The target is a YCII-related domain-containing protein from Actinomycetes.

Target sequence: MKYLLLAYTSANTWTEEDVSAEEVQRICDFYAQFEKELTESGEWVGSEGLADPSHTRTVRKVGGAPVATDGPYVEAKETLVSFSIVDVASYDRAVEIAARVVDFTGETIEVRPVMQVDFGGDD

Starting nanobody, numbered sequentially along the chain like the target: QVQLVESGGGLVQAGGSLRLSCAASGYTVDDYFVGWFRQAPGKEREGVAAMFVKDGKTLYADSVKGRFTISRDKGKNTVYLQMDSLKPEDTATYYCAAVPSYRLYSGAFQWGQGTQVTVSS

A model of the two together, with the target as the first chain:
């Protein structure tokens, strides 16, 4: 079953002055090993990192017509930064995978099942 | 989507110099973290040099400090790695990588295809 992992960052838990070459190496090594393991187990579907939040536009109905405005739909302290999809045997497994990333990044991950909808395929 | 293309690799004798280029297209390079990484056969990829391009802060691995210099041409969306006093141990495929700075820890770096550097003794 597929699960969407939505990663959010709030106030930075790090500053540029705290970042070293060794820390960047740790970041790259973590994700290389993480994705390798999930790919080998067949649990990795994919992920994408998002552009800077300043590129966000919101489209909503205003006065009976669709209108696009700059910025996010809701003002929030946390910003969506990336998403991943995993295909796993259980919700608990999806949460376990998310916990590994949270332990590393200090970011918050929302785990939500991808609902399979079939309107006409099967009786 | 940022696309990264490395160039400037080649064969050079020990003590020589090379300048690598990483040309970016797509998104602007402002607000990006850009780094050079290298991987020798049978070894894990390692970080070499990096830059927060907005404010110009640079980072270097101890093994290359004083020999390598990362820099940026803001007008051409290009990041450079000047490699001086090259050693056989610097032989590797060199990759550039970038990620928007605000999400450095999210790890979804964009990677180039790599350029080969070979340093003969």
């Amino acid at each position: 079953m597929k699960y969407l992992l939505l990663a959010y960052t709030s106030a930075n838990t790090w500053t540029e002055e705290d970042v070293s070459a060794e820390e960047v190496q740790r970041i790259c090594d973590f994700y290389a090993q993480f994705e390798k393991e999930l790919t080998e187990s067949g649990e990795w579907v994919g992920s994408e990192g998002l552009a800077d939040p300043s590129h966000t536009r919101t489209v909503r109905k205003v006065g009976g017509a669709p209108v696009a405005t700059d910025g996010p739909y809701v003002e929030a302290k946390e910003t969506l930064v990336s998403f991943s999809i995993v295909d796993v045997a259980s919700y608990d497994r999806a949460v376990e995978i998310a916990a590994r990333v949270v332990d590393f990044t200090g970011e918050t991950i929302e785990v939500r099942p991808v609902m399979q909808v079939d309107f006409g395929g099967d009786d | 989507q940022v696309q990264l293309v490395e160039s400037g690799g080649g064969l050079v004798q020990a003590g020589g110099s090379l300048r690598l280029s990483c040309a970016a297209s797509g998104y602007t390079v402002d607000d990006y973290f850009v780094g050079w990484f290298r991987q020798a056969p049978g070894k894990e990829r390692e970080g070499v040099a990096a830059m927060f391009v907005k404010d110009g802060k640079t980072l270097y691995a101890d093994s290359v400090k004083g020999r390598f210099t990362i820099s940026r041409d803001k007008g051409k969306n290009t990041v450079y790695l000047q490699m001086d006093s090259l050693k056989p141990e610097d032989t590797a495929t060199y990759y550039c990588a970038a990620v928007p700075s605000y999400r450095l820890y999210s790890g979804a770096f964009q990677w180039g295809q790599g350029t080969q550097v070979t340093v003969s003794s």

Every structure here, and every gain, loss or tie, is computed rather than measured.

Trial 1 is R103L + S106H + A108F, all in CDR3. The modeled complex suggests that this set tightens binding relative to the starting design, so it becomes the running best. L103 gives up arginine's hydrogen bonds to the backbone of target G49 and L50 but still rests against G49 and V81. H106 trades a backbone hydrogen bond with target Y31 for contact with target V81 and a hydrogen bond to target E107. Where alanine only grazed target G49, F108 covers the strand residues S47, E48, G49 and S82. The added ring surface plausibly outweighs the lost bonds, though no replacement can be credited alone.

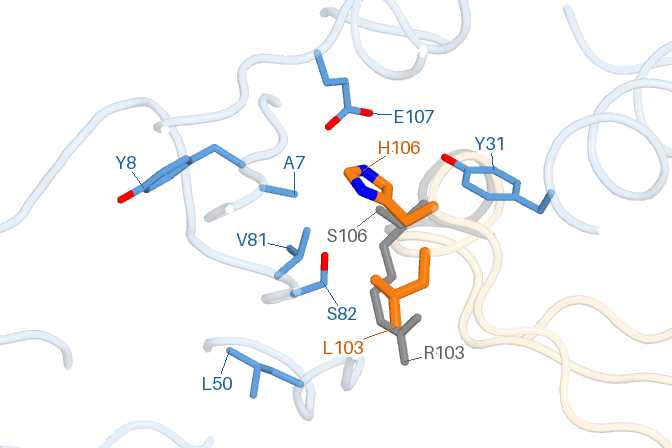
S106H and R103L near target Y31, L50, V81 and E107, with old side chains gray, new ones orange and target residues blue. Each close-up shows one of several predicted models, with close polar atoms joined by dashes; the text counts only contacts that most of the models share.

Trial 2 is F33L + Y102K + L103D. In terms of predicted binding, it is a step backward from the running best. In CDR1, L33 still meets target V24. In CDR3, Y102 lay against target A51, D52 and V81 and hydrogen-bonded to the backbone of L50 and D52, whereas lysine touches only D52, despite their opposite charges. D103 loses hold of target G49 and V81, a nonpolar patch that probably offers a carboxylate little.

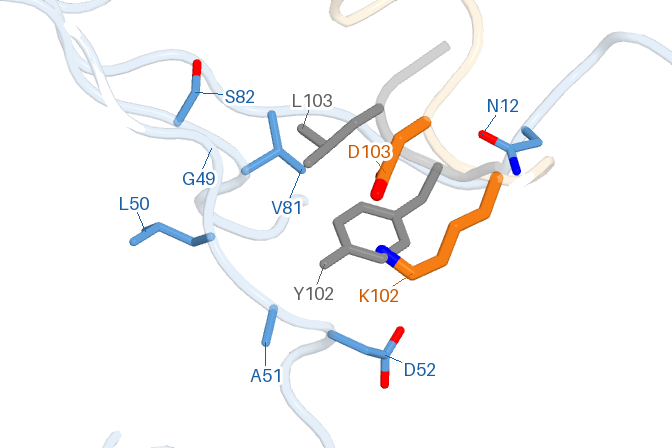
Y102K and L103D beside target G49, L50, A51, D52 and V81.

Trial 3, K57R + H106S, seems in the model to hurt binding badly. In CDR2, R57 keeps lysine's hydrogen bond to the backbone of target E16, with less packing there. S106 bonds to target E107 and the Y31 backbone but no longer reaches V81. Losing the histidine ring may matter, although these modest contact changes do not explain so large a drop.

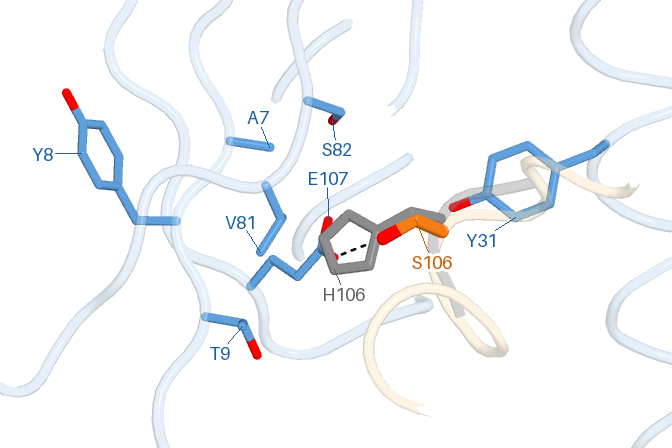
H106S among target Y31, V81, S82 and E107.

Trial 4 is H106A + F108A. The modeled complex suggests that the pair loosens binding versus the running best. A106 has only a backbone hydrogen bond to target Y31, leaving V81 and E107 behind, and A108 merely brushes target G49. With both rings gone and L103 still present, the result suggests that at least one ring contributes to the gain in trial 1.

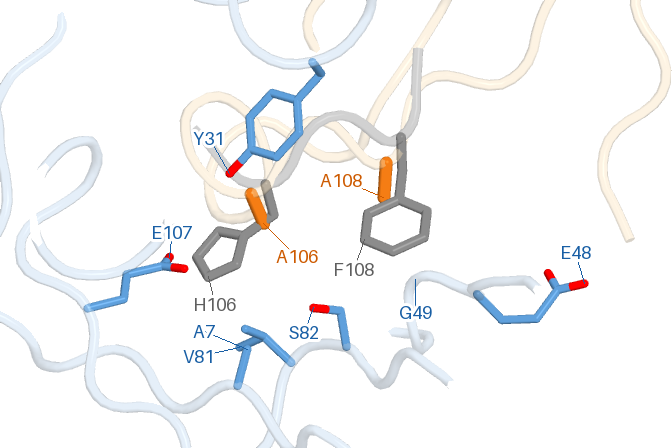
H106A and F108A with target Y31, E48, G49, V81, S82 and E107.

Trial 5 is D55S + K57R, both in CDR2. In terms of predicted binding, it is an improvement, and it becomes the running best. D55 held a negative charge close to target E16, and serine turns that likely repulsion into a hydrogen bond. R57 now bonds to the backbone of target V19 as well as E16. Both changes suit an acidic stretch of the target, and the gain comes even though binder E44 moves near the like-charged target D29. R57 also appears in trial 3, which points toward H106S as the trouble there.

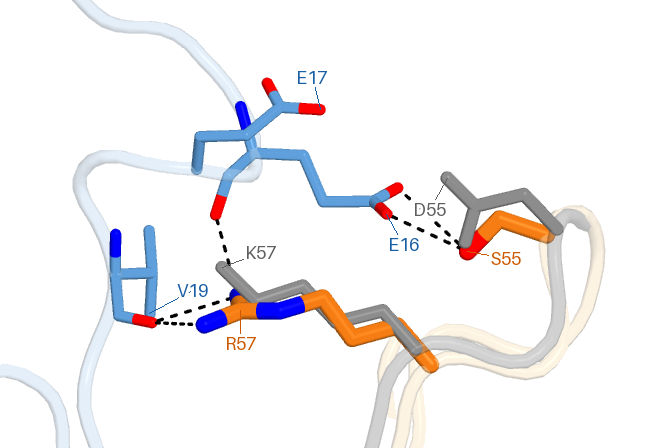
K57R and D55S next to target E16, E17 and V19.

Trial 6, V99T + S101V in CDR3, seems binding-neutral in the model, so the running best stands. Binder position 99 has no lasting contact with either side chain. V101 settles against target W14, which serine only skimmed, but binder F52 loses that same tryptophan. Binder F108 and F109 also shuffle their contacts, and the gains and losses may simply cancel.

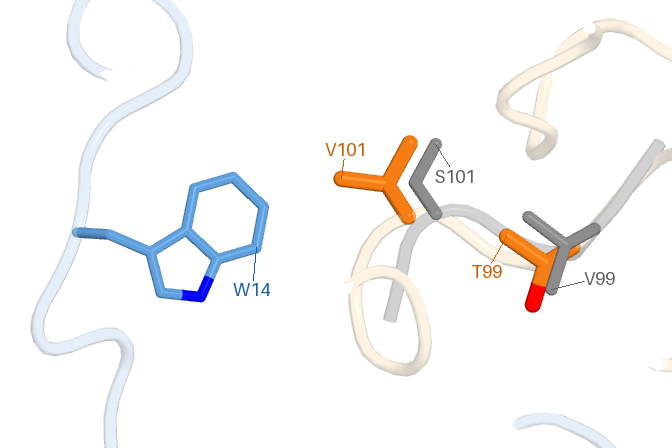
S101V and V99T, shown with target W14.

Trial 7 is H106A + G107F. The modeled complex suggests that it loosens binding versus the running best. Alanine again forfeits target V81 and E107. Binder G107 hardly touched the target, while F107 covers target S47, E48, G49 and S82, the patch that binder F108 occupied. F108 shifts toward target Y31, F34 and E35. The extra ring thus seems to displace its neighbor without making up for the missing histidine.

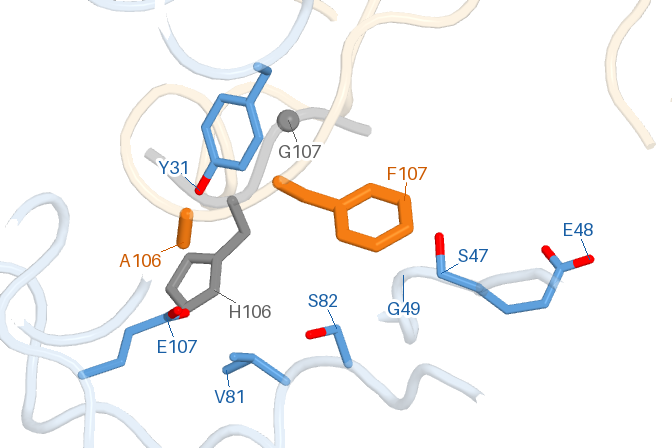
H106A and G107F near target Y31, S47, E48, G49, V81 and E107.

Trial 8 is T28S + Y102D + F108P. In terms of predicted binding, it is a step backward from the running best. Position 28, in CDR1, makes no sustained contact before or after. D102 loses tyrosine's backbone bonds to target L50 and D52 and its contact with V81, and an acid is probably a poor neighbor for D52. P108 only brushes target E35 and S47, leaving most of the phenylalanine's patch uncovered.

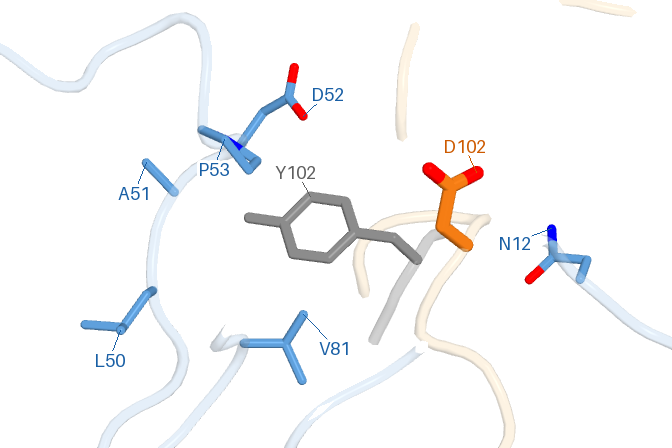
Y102D beside target N12, L50, D52 and V81.

Trial 9, F33Y + L104V, seems in the model to hurt binding. Y33 meets target V24 just as phenylalanine did. In CDR3, L104 spanned the hydrophobic target residues W14, V19 and I27, but the shorter valine reaches only W14. Binder Y105 also loses its hydrogen bond to target E23. The contacts make position 104 the likelier cause.

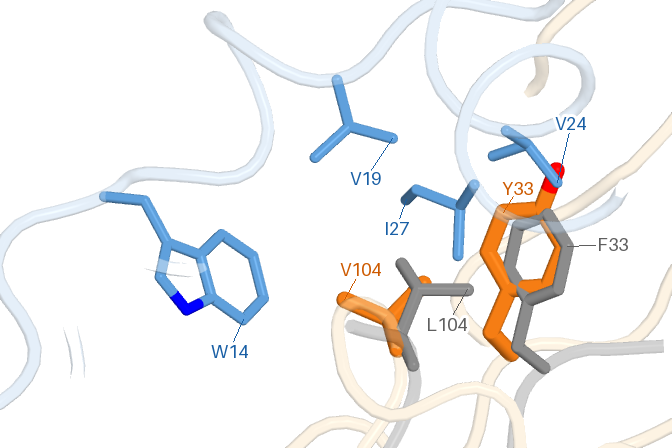
L104V and F33Y with target W14, V19, V24 and I27.

Trial 10 is S101F + H106V + F108L. The modeled complex suggests that it loosens binding sharply versus the running best. F101 gains target W14, T15, E16 and V19, while binder F52 loses W14. V106 keeps neither V81 nor E107 of the target, bonding only to the Y31 backbone, and L108 makes just glancing contact with the strand patch. Aliphatic side chains apparently cannot stand in for this pair of rings, even with new contacts at 101.

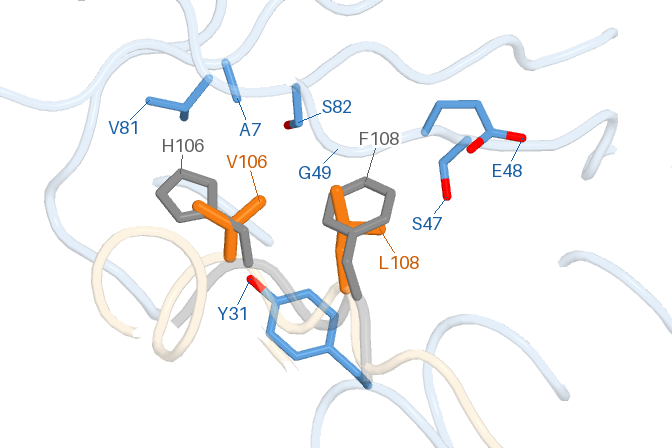
H106V and F108L near target Y31, S47, E48, G49, V81 and S82.

Trial 11 is S101A + L104P. In terms of predicted binding, it is a large step backward from the running best. A101 grazes target W14 as serine did, and P104 keeps target W14 and V19 but loses I27. The losses spread along CDR3: Y102 drops its bond to the target D52 backbone, L103 leaves target G49, and Y105 drops its bond to target E23. Proline's constrained backbone may be distorting the loop.

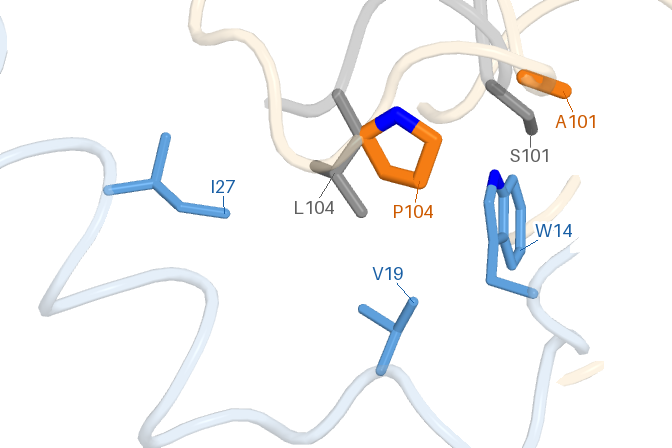
L104P and S101A against target W14, V19 and I27.

Trial 12, F33L + Y102G + H106S, seems in the model to hurt binding. L33 stays with target V24, though binder F37 leaves it. Glycine has no side chain to replace tyrosine's contacts with target L50, D52 and V81, and S106 exchanges target V81 and E107 for the Y31 backbone. Stripping both rings from around V81 is the likely cost.

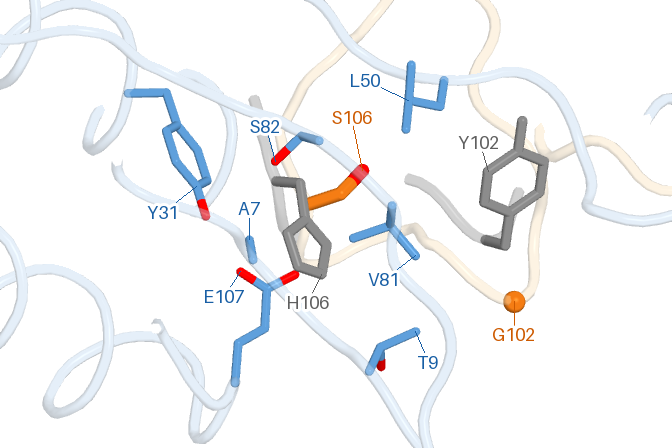
H106S and Y102G around target Y31, L50, V81 and E107.

Trial 13 is Y102W + L103Y + Y105F. The modeled complex suggests that it greatly loosens binding versus the running best. W102 lies against target T9, D52 and P53, without tyrosine's backbone bonds or its contact with V81. Y103 keeps target G49 and V81 and picks up a bond to the L50 backbone. F105 retains its hydrophobic contacts and adds target V19, but lacks the hydroxyl to bond with target E23. Lost hydrogen bonds and extra bulk may both count, so aromatic character alone does not appear to be enough.

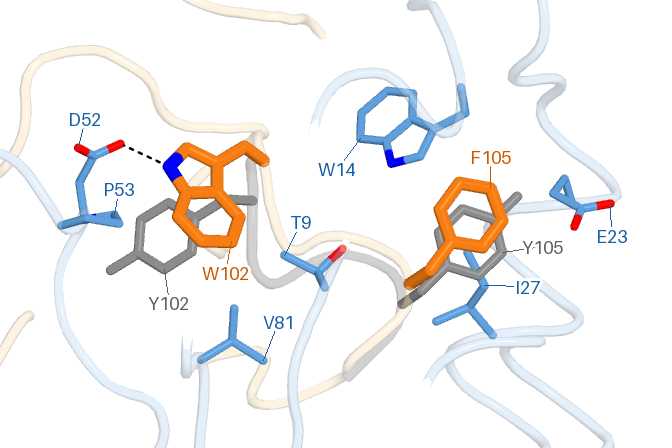
Y105F and Y102W among target T9, W14, E23, I27, D52 and P53.

Trial 14 is F52Y + L59D + G107P. In terms of predicted binding, it is a major step backward from the running best. In CDR2, Y52 nearly loses the target W14, E16 and V19 surface that phenylalanine covered. D59 leaves target V19 and S20 and bonds to the backbone of E22, putting like charges close together. P107 presses against target A7, Y31 and V101 and bonds to the target S84 backbone. The whole nanobody shifts on the target, so blame is hard to assign.

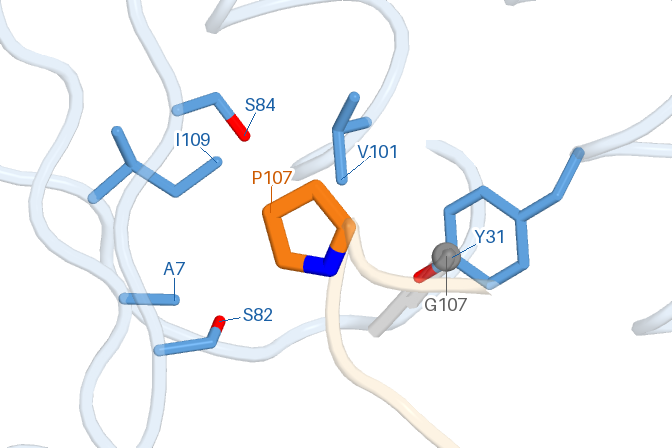
G107P near target A7, Y31, S84 and V101, with the old binder laid onto the new pose.

Trial 15, S101P + Y102S + L104M, seems in the model to hurt binding. P101 stays at the fringe of target W14. S102 gives up target L50, D52 and V81 for a faint touch on T9. M104 holds target W14 and V19 but misses I27, suggesting that leucine's branched shape matters as well as its hydrophobicity.

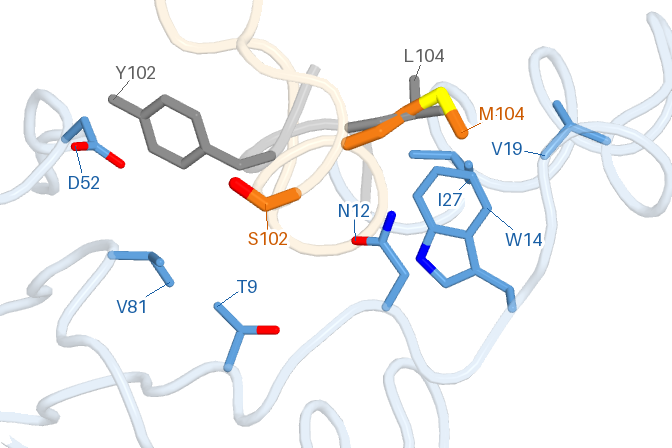
Y102S and L104M with target T9, W14, V19, I27, D52 and V81.

Trial 16 is H106Q + G107P. The modeled complex suggests that it loosens binding severely versus the running best. Q106 hydrogen-bonds to target S82 and E107 but loses V81, and P107 sits against target Y31. The contacts alone do not account for the size of the loss. As in trial 14, proline may deny the loop a backbone shape that glycine allows.

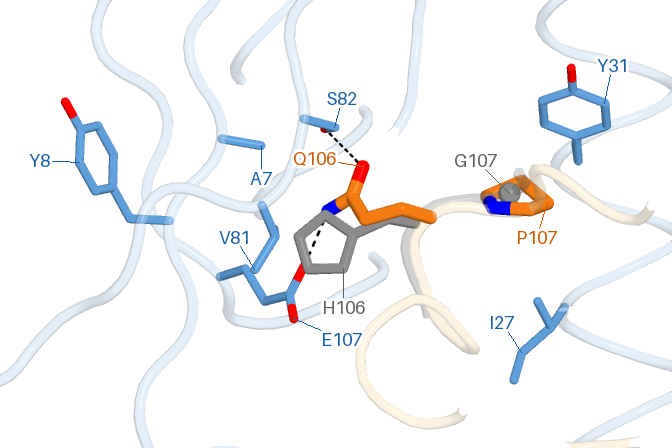
H106Q and G107P beside target Y31, V81, S82 and E107.

Trial 17 is F33L + S101V + Y102H. In terms of predicted binding, it is an improvement, and it becomes the running best. L33 keeps target V24, and V101 again takes over target W14 from binder F52. H102 preserves tyrosine's bonds to the backbone of target L50 and D52 and its contacts with D52 and V81, and adds A51. Elsewhere, binder F109 gains target V24 and I27, and binder E44 moves away from target D29. Histidine seems to offer a polar ring of suitable size, but the gain belongs to the set as a whole.

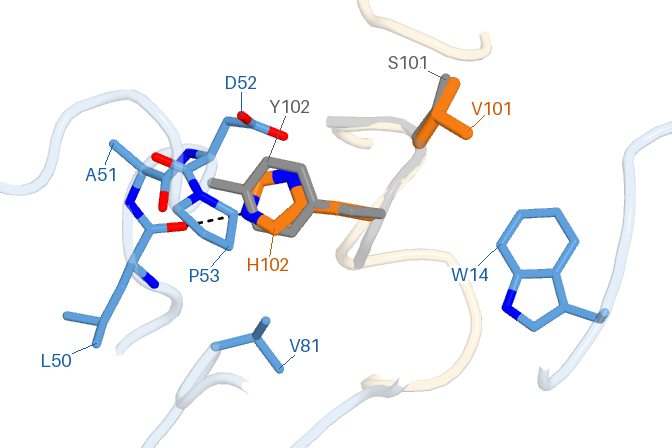
Y102H and S101V near target W14, L50, A51, D52 and V81.

Trial 18, R57K + L104I + F108A, seems in the model to hurt binding. K57 stays with target E16 but loses arginine's bond to the V19 backbone and its contact with E17. I104, branched close to the backbone like valine, reaches only target W14. A108 leaves the strand patch altogether. Each replacement thins the interface, and any of them could contribute.

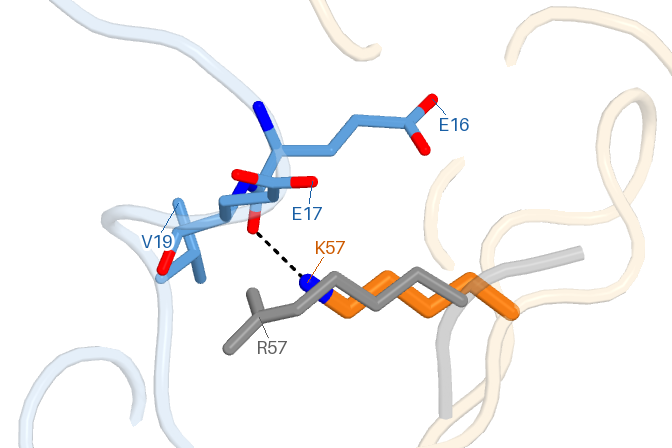
R57K next to target E16, E17 and V19.

The best design overall comes from trial 17 and carries F33L + D55S + K57R + S101V + Y102H + R103L + S106H + A108F. It is predicted to bind far better than the starting nanobody, with a confidently modeled interface.

Final sequence: QVQLVESGGGLVQAGGSLRLSCAASGYTVDDYLVGWFRQAPGKEREGVAAMFVKSGRTLYADSVKGRFTISRDKGKNTVYLQMDSLKPEDTATYYCAAVPVHLLYHGFFQWGQGTQVTVSS

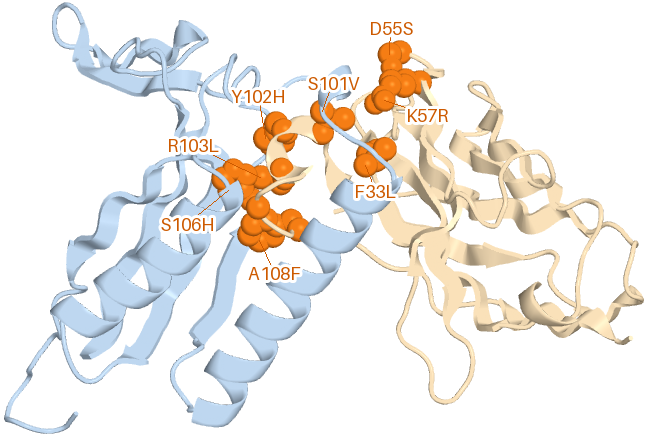
The whole final complex, with the target pale blue, the binder pale orange and side chains that differ from the start as orange spheres.

The predictions favor a binder whose CDR3 carries most of the interface. Position 102 suits histidine or tyrosine, rings that bond to the backbone of target L50 and D52 while touching V81. Leucine at 103 covers target G49 and V81, and leucine at 104 is the only side chain tried there that spans target W14, V19 and I27. Y105 combines hydrophobic contact with a hydrogen bond to target E23. Histidine at 106 links target V81 and E107, glycine is preferred at 107, and phenylalanine at 108 covers target S47 to G49 and S82.

In CDR2, the predictions favor neutral serine at 55 and arginine at 57 by target E16, with hydrophobic F52 and L59 against target V19. Leucine at 33 and valine at 101 fit target V24 and W14, though neither shows a benefit on its own.

The predictions disfavor acidic side chains near target E16, E22 and D52 or against V81, proline at binder 104 or 107, and small or aliphatic substitutes for the rings at 102, 106 and 108. Because replacements are always tested in combination, these preferences are inferences, firmest where the same contact is lost in several unfavorable trials.